User: The target is prefoldin subunit 4 from Blastocystis: MSQINLDSLIMTVEEKDLFTRYNYLNEELKDINNSIEQIKKHSQLLSDALEESMLAEDEEGNLMLSCGSIFVQMGFDSVEERLSKMSEDAQKEQDKLEEERNEKQTELEEIKKKLYARFGDLVVLG

The starting binder is a nanobody: EVQLVESGGGLVQPGGSLRLSCTASGMIFDILIMGWYRQAPGNQRELAATIRSDGRPRYADSVKGRFTISRDKNTVYLQMNSLKPEDTAVYYCHLVQKDRRGSLGKYWGQGTQVTVSS

Structure prediction before any mutation:
């Protein structure tokens, strides 16, 4: 968040609203970026689990039966299918968050242009 | 669509070497596993070697120490040394990826014949 020196400025209501909106968007973008990072970590864990599921299917299917894990082998495609669906859902959520971020970033850049046009080097924006 | 193009199969004498390669093309997004499976006549298809996204290889017990799998981007290689008649099979390239929508996609090549015979 950039610092703004307002000690010697008289601002219109519109200009004050722009600074307020700018600050609000920055906080929302911070939250969205955190959410995107968390969903990316989740997606990676799902990819790792899918890799493990594929290797277990190829090697240990018969061992799971012998250890009384008939449910695991019988649900082997269903475990993989569930992980794949969870991975799809995670990707959809990531796409939604990234689209929302892009919209807000675009508005932020428009506000930055207006503030720089009005105040020049009196403001430091990020 | 994903296409797998294999090469490197052939006829070799026992103790010889072959190098298989397989290049994936088309709609490649996030490769999870690439590798090689093989199928001898009358048998089920079995794993020979796979390599994970982080580079960790995995080998069937029957080929450990003789086969080496490696990957460079969308191309997987299988270096087969000290070949035995028991290695005679059709070798299939295999790819598992997470596609654009996050869904699991599994793909097979057409196979390349490896024959080890005196």
């Amino acid at each position: 968040m950039s610092q703004i020196n307002l000690d010697s400025l008289i601002m219109t209501v519109e200009e004050k609203d722009l600074f307020t909106r700018y600050n609000y968007l920055n906080e929302e973008l911070k939250d969205i970026n955190n959410s995107i990072e968390q969903i990316k970590k989740h997606s990676q864990l799902l990819s790792d689990a899918l890799e493990e599921s594929m290797l277990a299917e190829d090697e240990e299917g018969n061992l799971m039966l012998s250890c009384g894990s008939i449910f695991v082998q019988m649900g082997f495609d269903s475990v993989e299918e569930r992980l794949s669906k969870m991975s799809e859902d995670a990707q959809k959520e990531q796409d939604k968050l990234e689209e929302e971020r892009n919209e807000k970033q675009t508005e932020l850049e428009e506000i930055k242009k207006k503030l720089y046009a009005r105040f020049g080097d009196l403001v430091v924006l990020g | 669509e994903v296409q797998l193009v294999e090469s490197g199969g052939g006829l070799v004498q026992p103790g010889g070497s072959l190098r298989l390669s397989c290049t994936a093309s088309g709609m490649i997004f996030d490769i999870l596993i690439m590798g090689w499976y093989r199928q001898a006549p009358g048998n089920q298809r079995e794993l020979a070697a796979t390599i994970r996204s982080d580079g960790r290889p995995r080998y069937a017990d029957s080929v450990k120490g003789r086969f080496t799998i490696s990957r460079d981007k969308n191309t997987v290689y299988l270096q087969m040394n000290s070949l035995k008649p028991e290695d005679t099979a059709v070798y299939y390239c295999h790819l598992v990826q997470k596609d654009r929508r996050g869904s699991l996609g599994k793909y097979w090549g057409q196979g390349t014949q490896v024959t080890v015979s005196s």

Where do they meet?

Expert: On a mostly helical target surface, where hydrophobic Leu50, Met54 and Leu55 lie among acidic residues such as Glu51, Glu52 and Glu80. The binder's CDR1 and CDR2 gather around target Glu51, while CDR3 reaches target Ser84 and Ser87. Numbering is sequential along each chain. All structures and outcomes here are predicted, and none is measured.

User: Would Leu32 to Pro, Arg100 to His, Gly102 to Asn and Ser103 to Asn together compromise the binder's hold?

Expert: Yes, severely, the prediction says. Binder Leu32 originally rests against target Leu50 and Glu51, and Arg100 grazes target Gln91. The binder's Gly102 backbone and Ser103 hydrogen-bond to target Ser87 and Glu88, respectively. This design has no reliable placement, and no single substitution can be blamed.

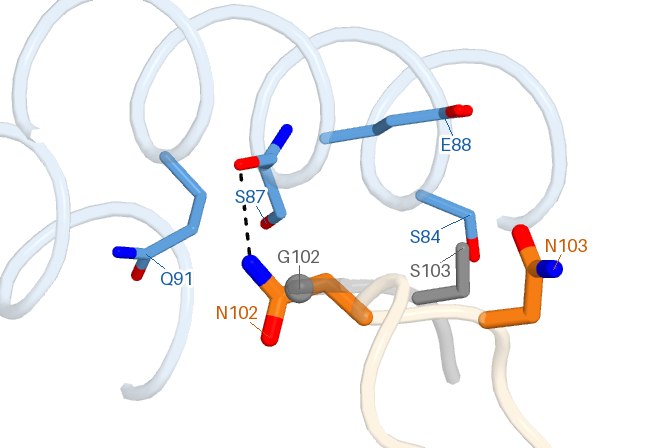
Gly102 to Asn and Ser103 to Asn, with old side chains gray, new ones orange, and target residues, including Ser87 and Glu88, blue. In every panel, a dashed line is a polar contact in that particular model; the discussion ignores those that don't recur across predictions.

User: How would you describe the impact of Arg52 to Lys, Arg101 to Asp, Gly102 to Gln and Ser103 to Thr?

Expert: Strongly negative, as modelled, with no convincing bound arrangement. Binder Arg52 starts with salt bridges to target Glu51 and Glu52, and Arg101 lies near target Glu88. Disturbing those bridges or bringing acids together could hurt, though the effects are inseparable.

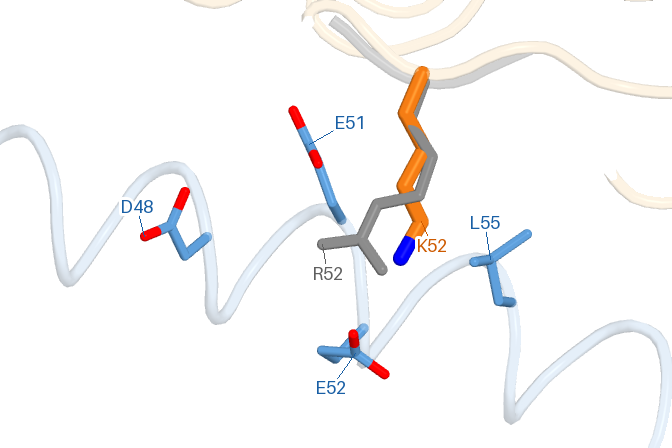
Arg52 to Lys, overlaid on the earlier pose beside target Glu51, Glu52 and Leu55.

User: Would Leu32 to Glu be a gain or a loss for binding?

Expert: A predicted gain, and this becomes the working design. The side chain trades target Leu50 and Glu51 for Ser47 as the binder shifts. Binder Arg52 now pairs with target Asp48 instead of Glu51 and Glu52, and framework Tyr37 picks up target Glu51 and Met54. The benefit may come from this repositioning more than from glutamate itself.

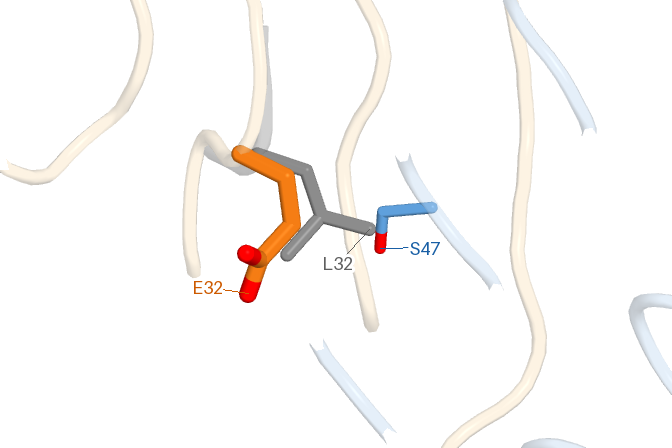
Leu32 to Glu near target Ser47, with the old binder overlaid on the new pose.

User: Does Leu104 to Phe strengthen the binder's hold?

Expert: Yes, predicted binding strengthens, so the working design keeps it. In CDR3, leucine sits against target Leu46, Ser47, Leu50, Ser84 and Ser87. Phenylalanine retains these contacts and the backbone hydrogen bond to target Ser84, and also reaches target Leu83. The larger ring probably fills this partly hydrophobic space better.

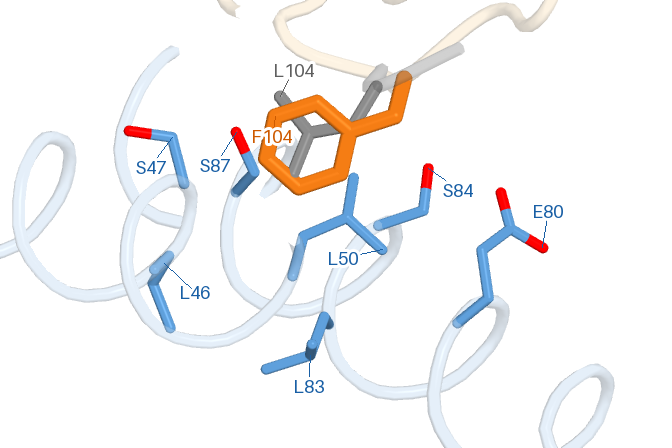
Leu104 to Phe among target Leu46, Leu50, Leu83 and Ser84.

User: Would Phe104 to Arg likely compromise the hold?

Expert: Yes, a large loss is expected, and no dependable pose emerges. A charged side chain presumably fares poorly among the target leucines that surround the ring.

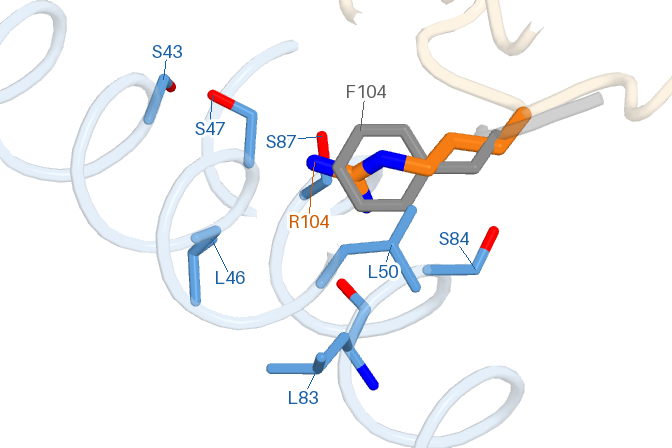
Phe104 to Arg, overlaid on the earlier pose near target Leu46, Leu50 and Leu83.

User: What is the impact of Glu32 to Gly, Arg52 to Lys, Gly102 to Ser and Phe104 to Ser?

Expert: Very negative, by prediction. In the working design, binder Glu32 and Arg52 hydrogen-bond to target Ser47, and Arg52 bridges to target Asp48 and Glu51. Changing both while removing the ring alters all three loops, and the new contacts cannot be established.

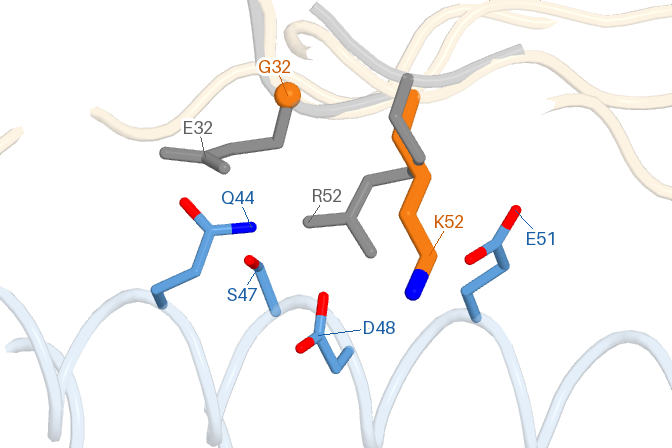
Arg52 to Lys and Glu32 to Gly, overlaid on the earlier pose near target Ser47, Asp48 and Glu51.

User: Is Phe104 to Ser alone a gain or a loss?

Expert: A large computed loss, without a credible pose. Serine is probably too small and polar to cover the target's leucines. This substitution alone could account for the previous result, though that does not show its companions to be harmless.

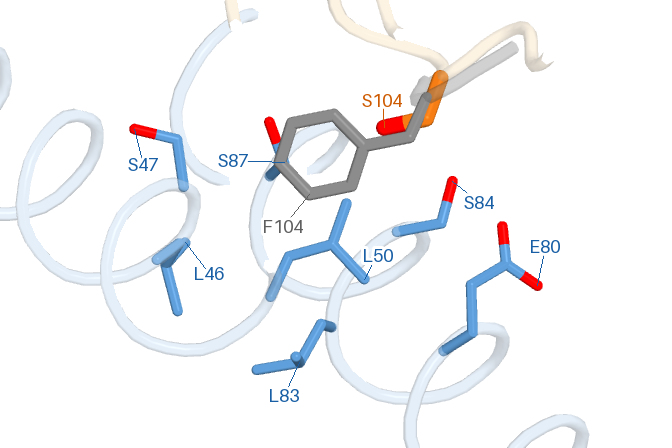
Phe104 to Ser, overlaid on the earlier pose near target Leu46, Leu50 and Leu83.

User: Do Thr50 to Asp, Arg100 to Glu, Gly102 to Ala and Ser103 to Lys strengthen binding?

Expert: No, modelled binding gets much weaker. Binder Thr50 hydrogen-bonds to target Glu51, whereas aspartate puts a negative charge beside it. That repulsion may outweigh the new salt bridge from binder Lys103 to target Glu88. Binder Ala102 keeps the backbone bond to target Ser87, and binder Glu100 finds no lasting partner.

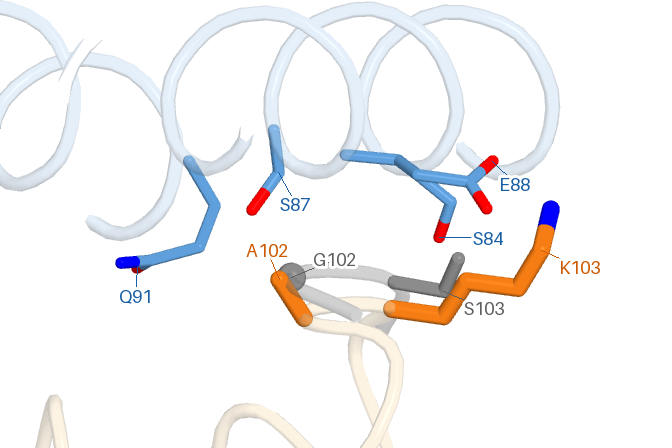
Gly102 to Ala and Ser103 to Lys near target Ser84, Ser87, Glu88 and Gln91.

User: Would Thr50 to Asn, Arg58 to Leu, Val96 to Leu and Arg101 to Glu compromise the hold?

Expert: Yes, it is expected to loosen. Binder Leu96 gains packing against target Ser47 and Leu50, but the arginines' salt bridges to target Glu52 and Glu88 disappear, as does the threonine's bond to target Glu51. These polar losses plausibly dominate.

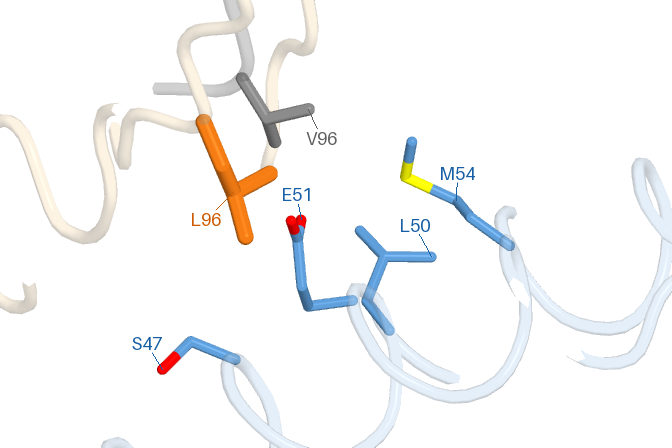
Val96 to Leu near target Ser47, Leu50 and Met54.

User: How would you describe the impact of Arg58 to Ser, Gly102 to Asp, Phe104 to Leu and Lys106 to Arg?

Expert: Sharply negative in the prediction, with the binder's placement unresolved. The design gives up the ring and the arginine that pairs with target Glu52, and adds an acid near target Glu88. Any of these might contribute.

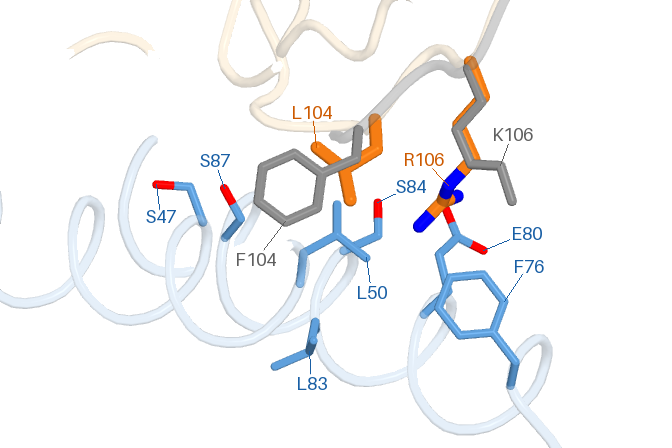
Phe104 to Leu and Lys106 to Arg, overlaid on the earlier pose near target Leu50, Glu80 and Leu83.

User: Would Arg56 to Lys be a gain or a loss?

Expert: A predicted loss. In CDR2, Arg56 forms salt bridges with target Asp48 and Glu51, while lysine makes no persistent contact. The charge is unchanged, so arginine's reach and broad, forked tip seem to matter here.

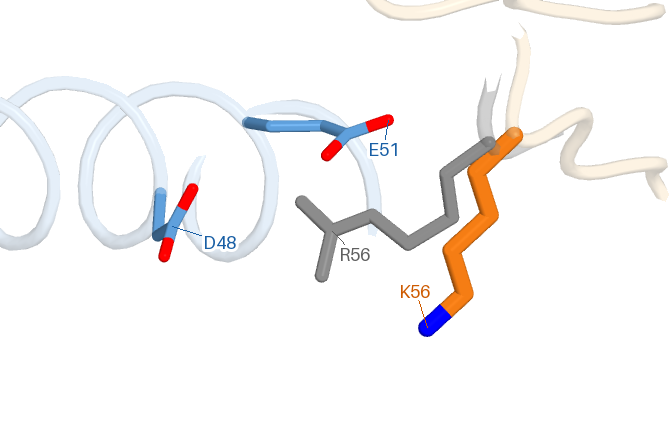
Arg56 to Lys beside target Asp48 and Glu51.

User: Does Phe104 to Ile strengthen the hold?

Expert: No, computed binding gets far weaker. Isoleucine still meets target Leu50 and Ser84 but loses target Leu46, Ser47, Leu83 and Ser87. Being hydrophobic is apparently insufficient when the side chain is shorter and branches close to the backbone.

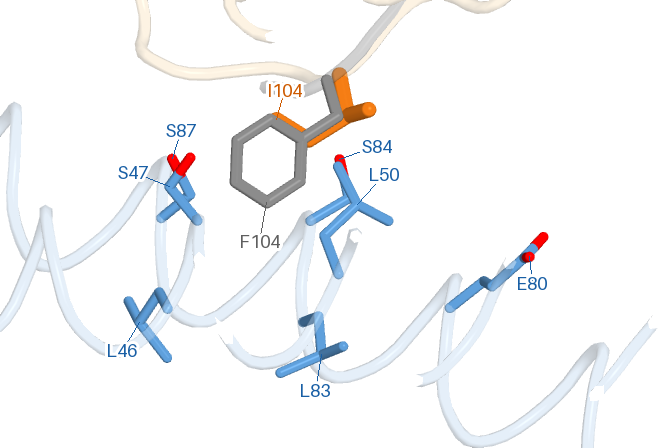
Phe104 to Ile among target Leu46, Leu50, Leu83 and Ser84.

User: Would Glu32 to Leu, Arg58 to Lys, Val96 to Trp and Lys106 to Glu compromise the hold?

Expert: Unlikely; it is predicted to tighten, and all four enter the working design. Where valine only brushes target Leu50 and Met54, binder Trp96 lies against target Leu50, Phe76 and Glu80. Binder Lys58 pairs with target Asp58 instead of Glu52 and hydrogen-bonds to the backbone of target Leu55. The restored binder Leu32 touches target Ser47 and Glu51, while binder position 106 lets go of target Glu80. Tryptophan's added packing is a plausible cause, but no design isolates it.

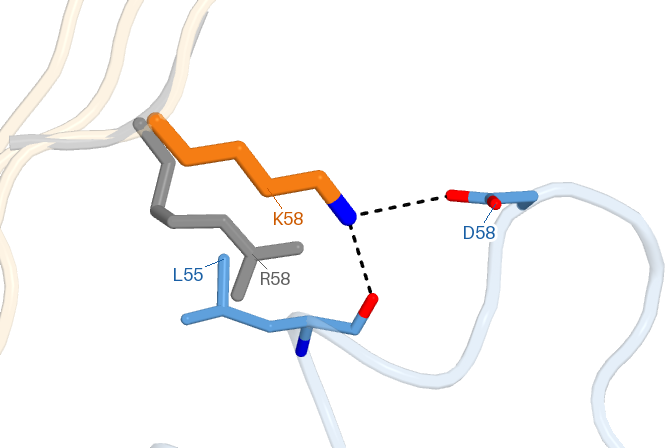
Arg58 to Lys near target Leu55 and Asp58, with the old binder overlaid on the new pose.

User: What impact does Ile33 to Ala have on binding?

Expert: A negative one, as modelled. In CDR1, Ile33 covers target Glu51, Met54 and Leu55, and its backbone hydrogen-bonds to that glutamate. Alanine retains only the methionine contact, suggesting that this patch needs hydrophobic bulk.

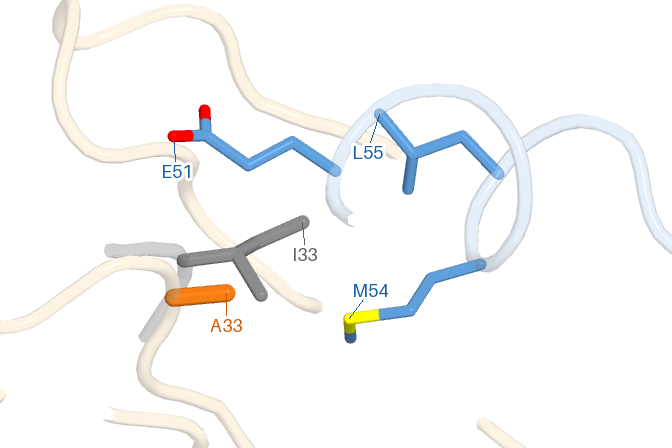
Ile33 to Ala beside target Glu51, Met54 and Leu55.

User: Is Gly102 to Val a gain or a loss?

Expert: A large predicted loss, leaving no trustworthy pose. The glycine's backbone hydrogen-bonds to target Ser87. Alanine preserves that bond in an earlier design, so bulkier valine may crowd the target or distort CDR3, although no contacts are available to show this.

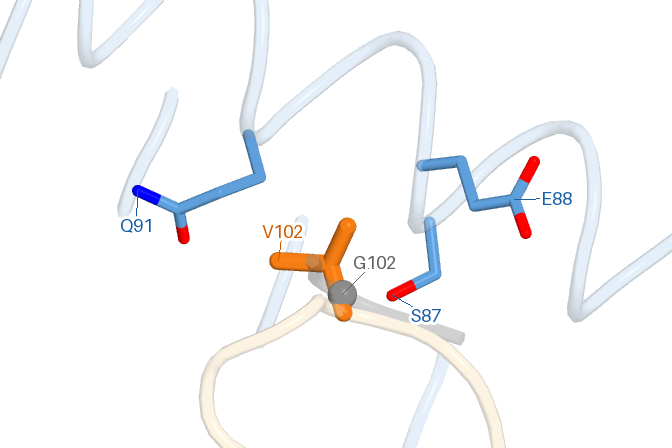
Gly102 to Val near target Ser87, Glu88 and Gln91.

User: Which design comes out best?

Expert: The working design, which differs from the start by Arg58 to Lys, Val96 to Trp, Leu104 to Phe and Lys106 to Glu. It is predicted to bind far better than the starting nanobody, with moderate confidence in its interface.

Its sequence is: EVQLVESGGGLVQPGGSLRLSCTASGMIFDILIMGWYRQAPGNQRELAATIRSDGRPKYADSVKGRFTISRDKNTVYLQMNSLKPEDTAVYYCHLWQKDRRGSFGEYWGQGTQVTVSS

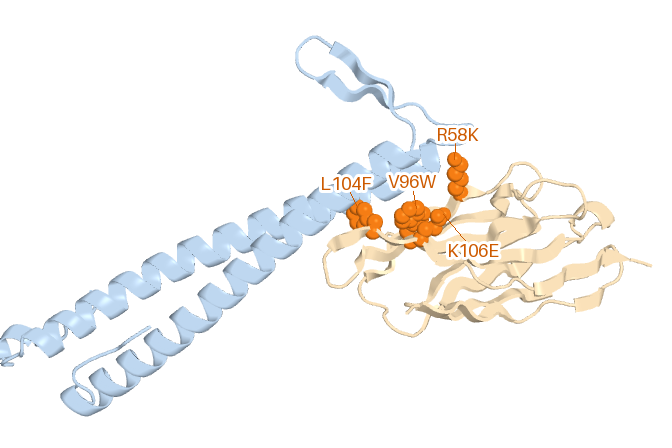
The final complex, with the target pale blue, the binder pale orange, and side chains that differ from the start as orange spheres.

User: What does this target want from a binder?

Expert: The predictions favor large hydrophobic side chains on the helices, with positive charges nearby. The clearest case is binder Phe104 against target Leu46, Leu50 and Leu83, along with binder Ile33 over target Met54 and Leu55. Binder Trp96 and Lys58 also appear to suit the site, though their support comes only from a combined change.

For the target's acids, the predictions favor arginine over lysine at binder position 56. The best design also keeps binder Arg52 and Ser53 against target Glu51, and binder Arg101 against target Glu88. Binder position 32 accommodates leucine or glutamate, depending on context.

On the binder, the predictions argue against small, charged or beta-branched residues at 104, trimming Ile33, and replacing Gly102 with something as bulky as valine. Less certainly, they disfavor new acids facing target Glu51 or Glu88.